# Designing a minibinder against outer membrane pore protein E

An exposed β-sheet poses two chemical problems: its edges carry backbone groups that need hydrogen-bond partners, and its face mixes hydrophobic side chains with charged ones. The target here, a segment of outer membrane pore protein E from Enterobacterales, presented both.

Target sequence: MPNKAQNFEAVAQYQFDFGLRPSLGYVLSKGKDIEGVGSEDLVNYIDVGLTYYFNKNMNAFVDYKINQLKSDNKLGINDDDIVALGMTYQF

Starting 92-residue minibinder: GPSDPKPEVLVRFSEVPIKDVDAYPERFRRERQNAGLPPDAKNRITIEIILEFGPPQVDKDGKKVIPVKVTIRITNADGVTIYEKTSTIPLN

Backbone model:
Amino acid sequence: MPNKAQNFEAVAQYQFDFGLRPSLGYVLSKGKDIEGVGSEDLVNYIDVGLTYYFNKNMNAFVDYKINQLKSDNKLGINDDDIVALGMTYQF
Amino acid sequence: GPSDPKPEVLVRFSEVPIKDVDAYPERFRRERQNAGLPPDAKNRITIEIILEFGPPQVDKDGKKVIPVKVTIRITNADGVTIYEKTSTIPLN
């Protein structure tokens, strides 16, 4: 199948007994044989996360996606950084 | 107290058609989040505030402004968005 991408995903995380769960991740997707371009990164970011588990039903988190794509990439792909914060409730 | 820390590491390599590449892999985020949840949960609601920092722009007075896209999103256990509202605000 032409126009394929090779993907690499890695994450390291650790659960502390007092409820904190830090994470560090990396996501890379390289497009191959793109007509008129050749090879170009489609996704390239570092992800730094922190989750706090209040109990089995509720957590809060913050996540920082640090975009590593070039602002002048050949495909015009958005290189914005993203911060997300939120909470999860389950029952 | 953890006298023996146990880091969790996941590494994946795959090859897919470009049309199937997930630029914001919710799978990656959800797998990370789910690793700490008990298996007996039946329902889940996630509320997020998402800030996307766009490229600097120059306003009418020559001052640099960063456009920030702000999304409020609520998702359920299946990753389905049940509420979403987005607006853009300038940041000086």

The binder's first strand paired with the target edge from Ala5 to Gln13, and its second with the edge from Asp81 to Phe91. A helix lay across the face between them. All structures and binding effects described here were inferred by computation, and none was observed experimentally.

## 1. Leu37 to Ile and Arg44 to His

This mutant carried Leu37 to Ile and Arg44 to His; predicted target binding was preserved. In the loop after the helix, Leu37 had rested against target Tyr53 and Gln90, whereas isoleucine only grazed Gln90. On the second strand, histidine kept arginine's contacts with target Thr88 and Gln90, suggesting that they needed no positive charge. The starting design remained the current lead.

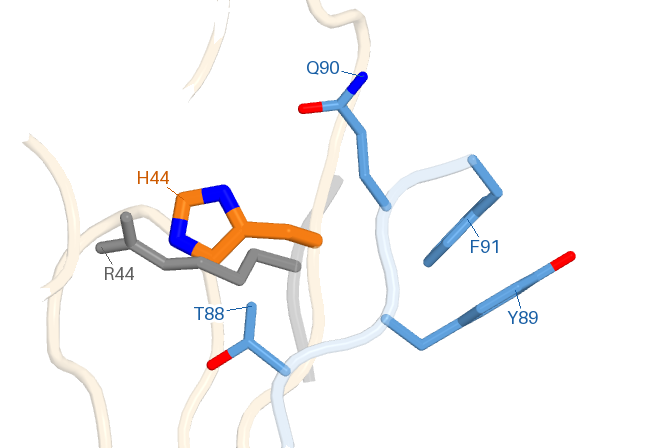
Binder Arg44 to His near target Thr88 and Gln90, with the old side chain gray, the new one orange and target residues blue. The close-ups each come from a single predicted structure, whose polar contacts are dashed; some don't hold up in repeat predictions, and the text doesn't count them.

## 2. Gly1 to Met and Arg32 to Glu

Gly1 to Met with Arg32 to Glu rendered the binder less potent in predicted binding. On the helix, Arg32 had formed salt bridges with target Asp47 and Asp63. Glutamate lost them and brought a negative charge near Asp47, a plausible source of repulsion. The terminal methionine only brushed target Asp17, though its effect was not isolated.

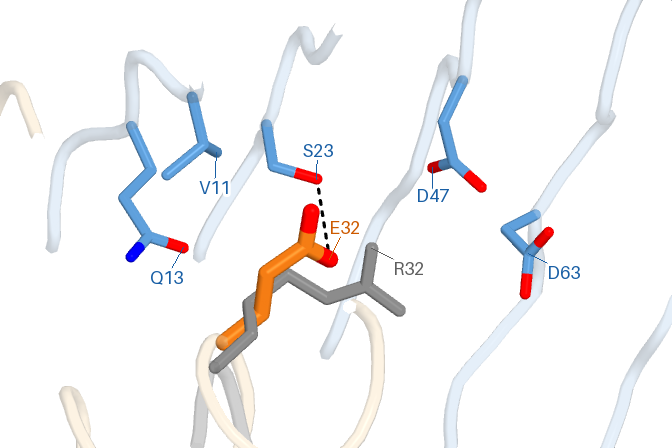
Binder Arg32 to Glu with target Val11, Gln13, Ser23, Asp47 and Asp63.

## 3. Glu8 to Lys and Leu10 to Met

In the presence of Glu8 to Lys and Leu10 to Met, modelled binding appeared unaffected. These first-strand positions kept their backbone hydrogen bonds to target Gln13 and Val11, and methionine lay against Val11 as leucine had. The charge reversal removed a salt bridge to target Arg21, which therefore seemed dispensable.

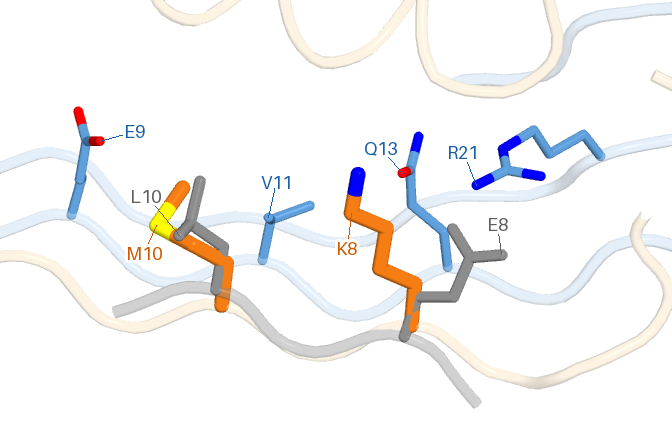
Binder Glu8 to Lys and Leu10 to Met with target Glu9, Val11, Gln13 and Arg21.

## 4. Asp4 to Trp and Pro55 to Lys

Bottom line on Asp4 to Trp and Pro55 to Lys: predicted binding unaffected. Both sat in loops. Tryptophan, like aspartate, scarcely reached target Tyr14, while lysine gained salt bridges to target Asp79 and Asp80. Such pairs compete with water, which may explain why they brought no net benefit. The starting design still led.

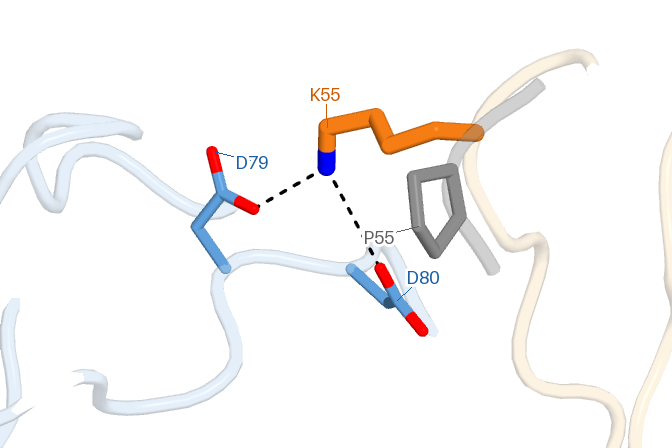
Binder Pro55 to Lys with target Asp79 and Asp80.

## 5. Ser3 to Phe and Gln33 to His

As a result of Ser3 to Phe and Gln33 to His, predicted affinity increased. Ser3, in the N-terminal loop, had made no lasting contact. Phenylalanine settled among target Gln15, Asp17, Phe18, Gly19, Tyr53 and Asn55, and nearby binder Lys6 gained backbone pairing with target Gln15.

On the helix, histidine retained a backbone hydrogen bond with target Tyr53 and added packing against target Phe61. Either ring could have helped by burying more surface. Although binder Arg32 lost its bridge to target Asp47, this design became the current lead.

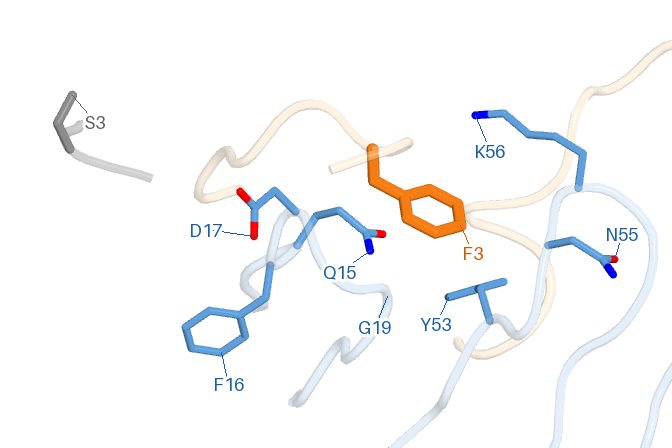
Binder Ser3 to Phe with target Gln15, Asp17, Gly19, Tyr53 and Asn55, the old binder overlaid on the new pose.

## 6. Asp4 to Tyr and Glu52 to Lys

This mutant carried Asp4 to Tyr and Glu52 to Lys; predicted binding was greatly diminished. On the second strand, lysine removed a like-charge pairing with target Asp80 and hydrogen-bonded to target Asn78, both seemingly favorable. Position 4 still only skimmed target Gln15, but neighboring binder Phe3 lost contact with target Asp17 and Gly19. A disturbed loop may have contributed, though the contacts did not explain so large a drop.

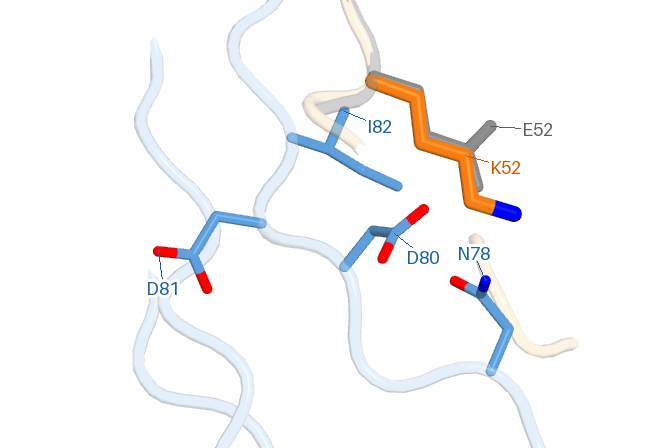
Binder Glu52 to Lys with target Asn78, Asp80, Asp81 and Ile82.

## 7. Val11 to Ala and Lys42 to Ala

Val11 to Ala with Lys42 to Ala rendered the design a weaker binder in the prediction. On the first strand, alanine largely gave up valine's hydrophobic contact with target Phe8. At the start of the second, position 42 lost its backbone pairing with target Phe91. Either loss could have loosened the hold on an edge.

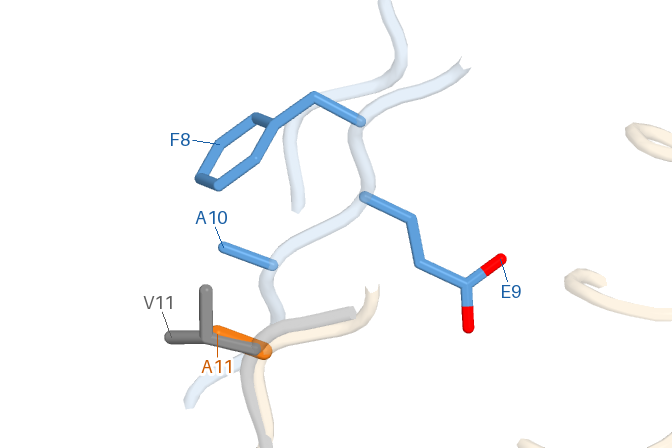
Binder Val11 to Ala with target Phe8, Glu9 and Ala10.

## 8. Pro25 to Gln and Pro38 to Asn

In the presence of Pro25 to Gln and Pro38 to Asn, modelled binding appeared enhanced. Loop residue Asn38 kept proline's contacts with target Lys56 and Gln90 and added a backbone-to-backbone hydrogen bond with Lys56. On the helix, Pro25 had packed against target Tyr45, Lys65 and Ile82, whereas glutamine made only glancing contacts.

Proline restricts the backbone and lacks an amide hydrogen, so replacing it may have helped the loop, the helix or both. This design became the current lead, carrying the round 5 mutations too.

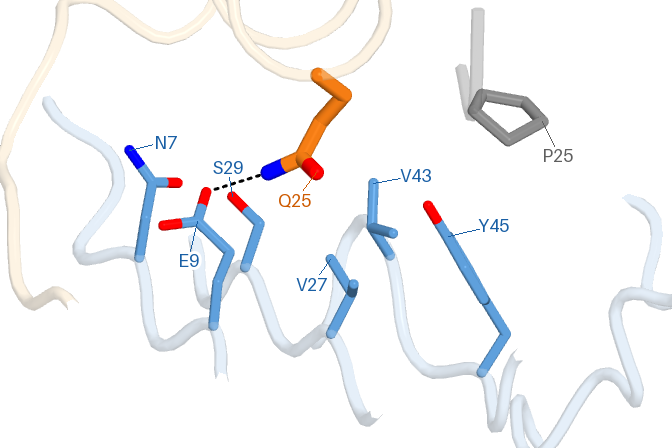
Binder Pro25 to Gln with target Asn7, Glu9, Val27, Ser29, Val43 and Tyr45, the old binder overlaid on the new pose.

## 9. Ile45 to Pro and Leu51 to Phe

Bottom line on Ile45 to Pro and Leu51 to Phe: much poorer predicted binding. The second strand slipped by two residues, with position 45 pairing with target Phe91 instead of Tyr89, and position 51 with target Leu85 instead of Val83. Proline suits strands poorly and was the likelier cause, but the bulkier phenylalanine was not tested alone.

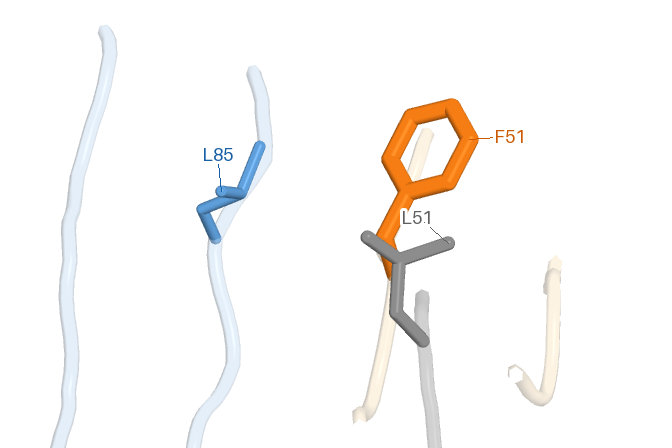
Binder Leu51 to Phe with target Leu85, the old binder overlaid on the new pose.

## 10. Gly1 to Ala and Ile49 to Thr

After Gly1 to Ala and Ile49 to Thr, predicted affinity held. Threonine, β-branched like isoleucine and comfortable in a strand, maintained backbone pairing with target Leu85 and also leaned against it. The terminal alanine drew closer to target Asp17. Neither mutation was carried forward.

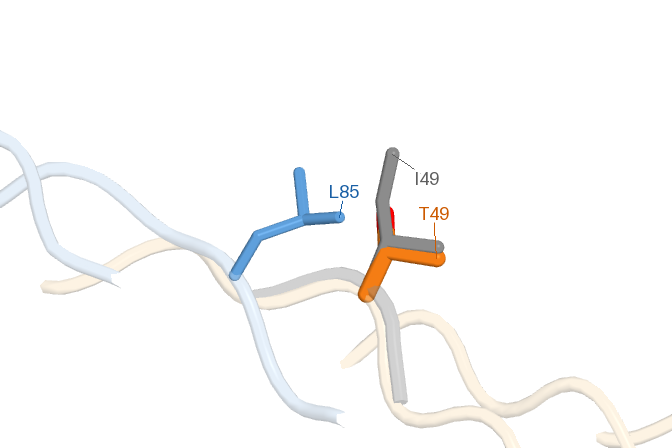
Binder Ile49 to Thr with target Leu85.

## 11. Glu8 to Gln and Asn38 to Gln

This mutant carried Glu8 to Gln and Asn38 to Gln; computed binding was preserved. Gln8 exchanged the salt bridge with target Arg21 for a hydrogen bond to target Gln13. Gln38 reproduced asparagine's contacts with target Lys56 and Gln90, consistent with the backbone mattering more there than side-chain length.

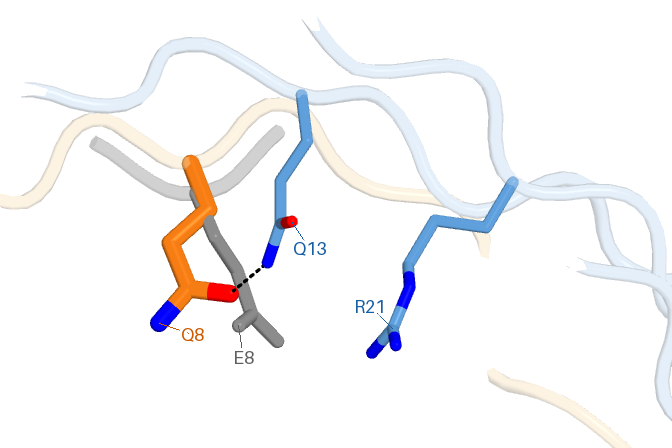
Binder Glu8 to Gln with target Gln13 and Arg21.

## 12. Arg32 to Ile and Leu37 to Glu

Arg32 to Ile with Leu37 to Glu rendered the binder less potent in modelled binding. In the current lead, Arg32 again bridged to target Asp47; isoleucine lost that bridge while staying against target Val11. Glutamate gave up leucine's packing against target Tyr53, Asn57, Thr88 and Gln90, perhaps because a carboxylate prefers water. Either change could have been responsible.

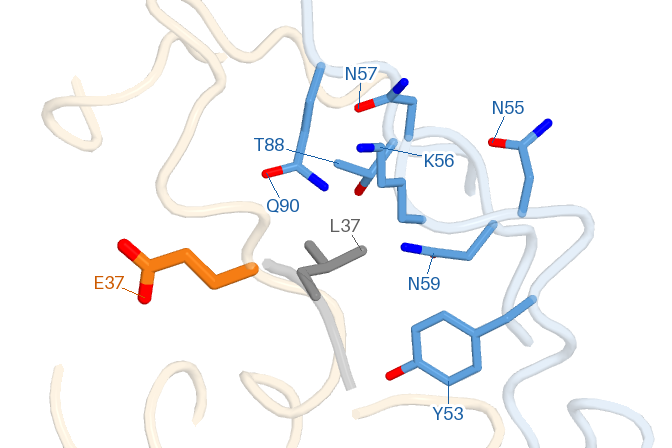
Binder Leu37 to Glu with target Tyr53, Asn57, Thr88 and Gln90.

## 13. Ile18 to Thr and Thr46 to Ser

In the presence of Ile18 to Thr and Thr46 to Ser, predicted binding appeared unaffected. At the start of the helix, Thr18 kept backbone pairing with target Asn3 but shed contacts with target Lys4, Ala5, Ile34 and Leu42. On the second strand, Ser46 left target Phe61 but still hydrogen-bonded to target Thr88. The lost packing seemed expendable.

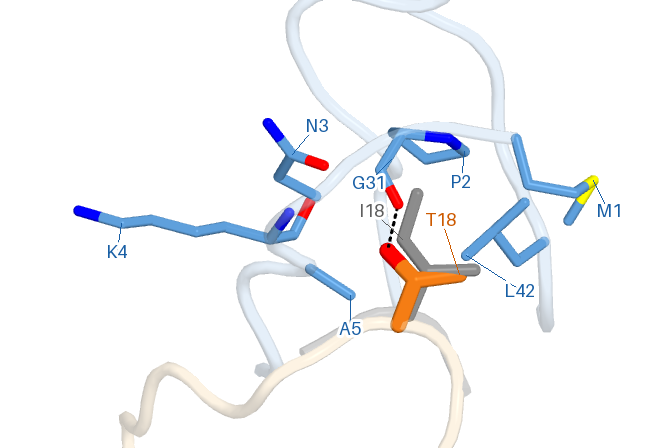
Binder Ile18 to Thr with target Asn3, Lys4, Ala5 and Leu42.

## 14. Ile47 to Ala and Glu48 to Asp

Bottom line on Ile47 to Ala and Glu48 to Asp: poorer predicted binding. Position 47 still paired with target Met87 and position 48 still met target Phe61, so local contacts offered no explanation. Both replacements favor strands less than the originals and may have destabilized the second strand.

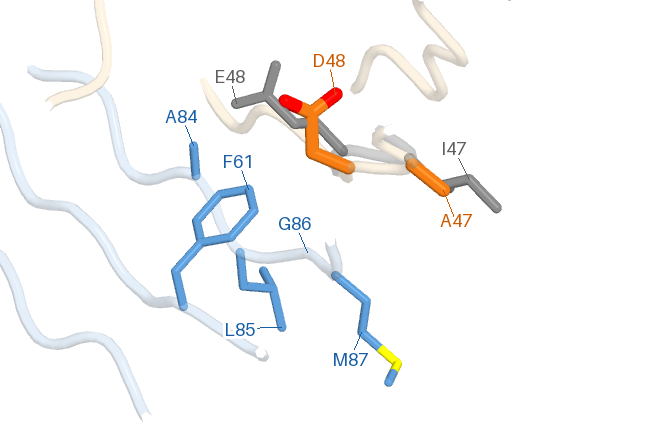
Binder Ile47 to Ala and Glu48 to Asp with target Phe61, Leu85, Gly86 and Met87.

## 15. Phe3 to Gly and His33 to Gln

As a result of Phe3 to Gly and His33 to Gln, predicted affinity decreased. Glycine vacated the patch around target Gln15, Asp17 and Tyr53, and binder Lys6 lost its backbone pairing. Gln33 traded histidine's contacts with target Tyr53, Asn59, Phe61 and Asp63 for target Val11 and Asp47. This echoed round 5, again without separating the two rings.

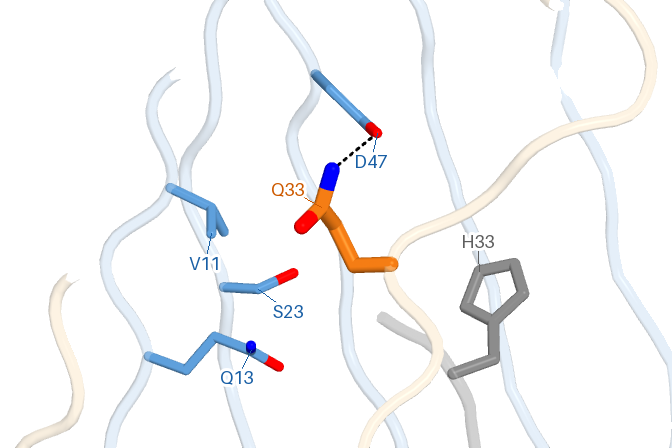
Binder His33 to Gln with target Val11, Gln13, Ser23 and Asp47, the old binder overlaid on the new pose.

## 16. Arg32 to Ile and Leu37 to Arg

This mutant carried Arg32 to Ile and Leu37 to Arg; predicted binding was diminished. Isoleucine again forfeited the bridge to target Asp47. Arg37 stayed against target Tyr53 and hydrogen-bonded to target Gln15, but approached the positive charge of target Arg21. The mutation shared with round 12 pointed toward position 32, although either charge at position 37 might also have hurt.

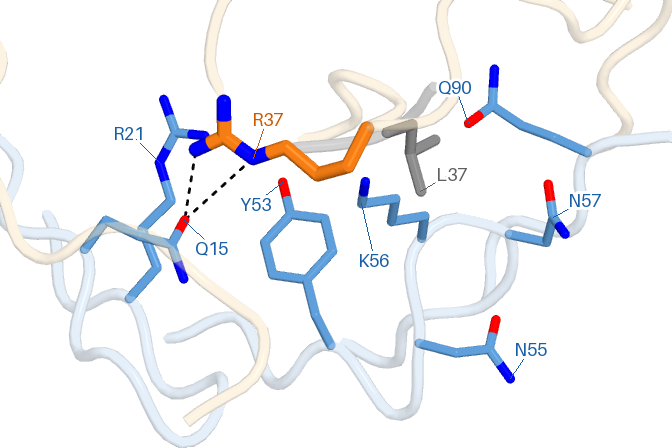
Binder Leu37 to Arg with target Gln15, Arg21, Tyr53, Lys56 and Gln90.

## What the predictions favored

The best design came from round 8 and combined Ser3 to Phe, Pro25 to Gln, Gln33 to His and Pro38 to Asn. Its predicted binding was far better than the starting design's, and its interface was modelled with confidence.

Final sequence: GPFDPKPEVLVRFSEVPIKDVDAYQERFRRERHNAGLNPDAKNRITIEIILEFGPPQVDKDGKKVIPVKVTIRITNADGVTIYEKTSTIPLN

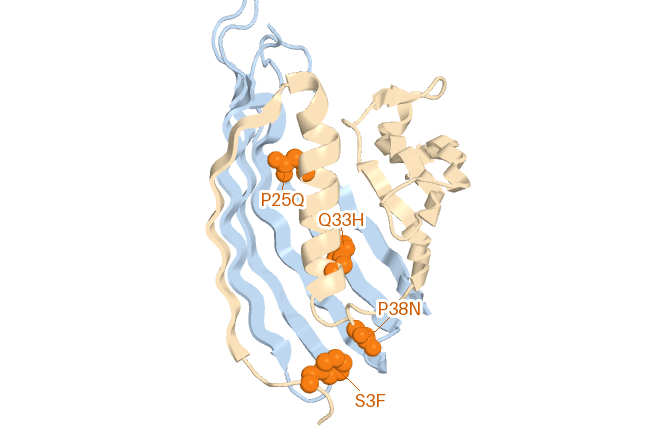
The final complex, with the target pale blue, the binder pale orange and side chains that differ from the start as orange spheres.

The predictions favored backbone pairing along both target edges, with strand-forming residues such as binder Val11, Ile45 and Ile47. Elsewhere they favored rings at binder positions 3 and 33, near target Tyr53 and Phe61; a positive side chain at position 32, facing target Asp47; and an aliphatic one at position 37. Amide residues were preferred to proline at positions 25 and 38. Binder positions 8, 10, 18, 44, 46 and 49 tolerated the replacements tried.

The predictions argued against proline in the second strand, shortening binder Val11 or Ile47, placing an acid near target Asp47, and combining Asp4 to Tyr with Glu52 to Lys. Extra salt bridges did not guarantee a gain. Because every round changed two residues, each single-position preference remained an inference.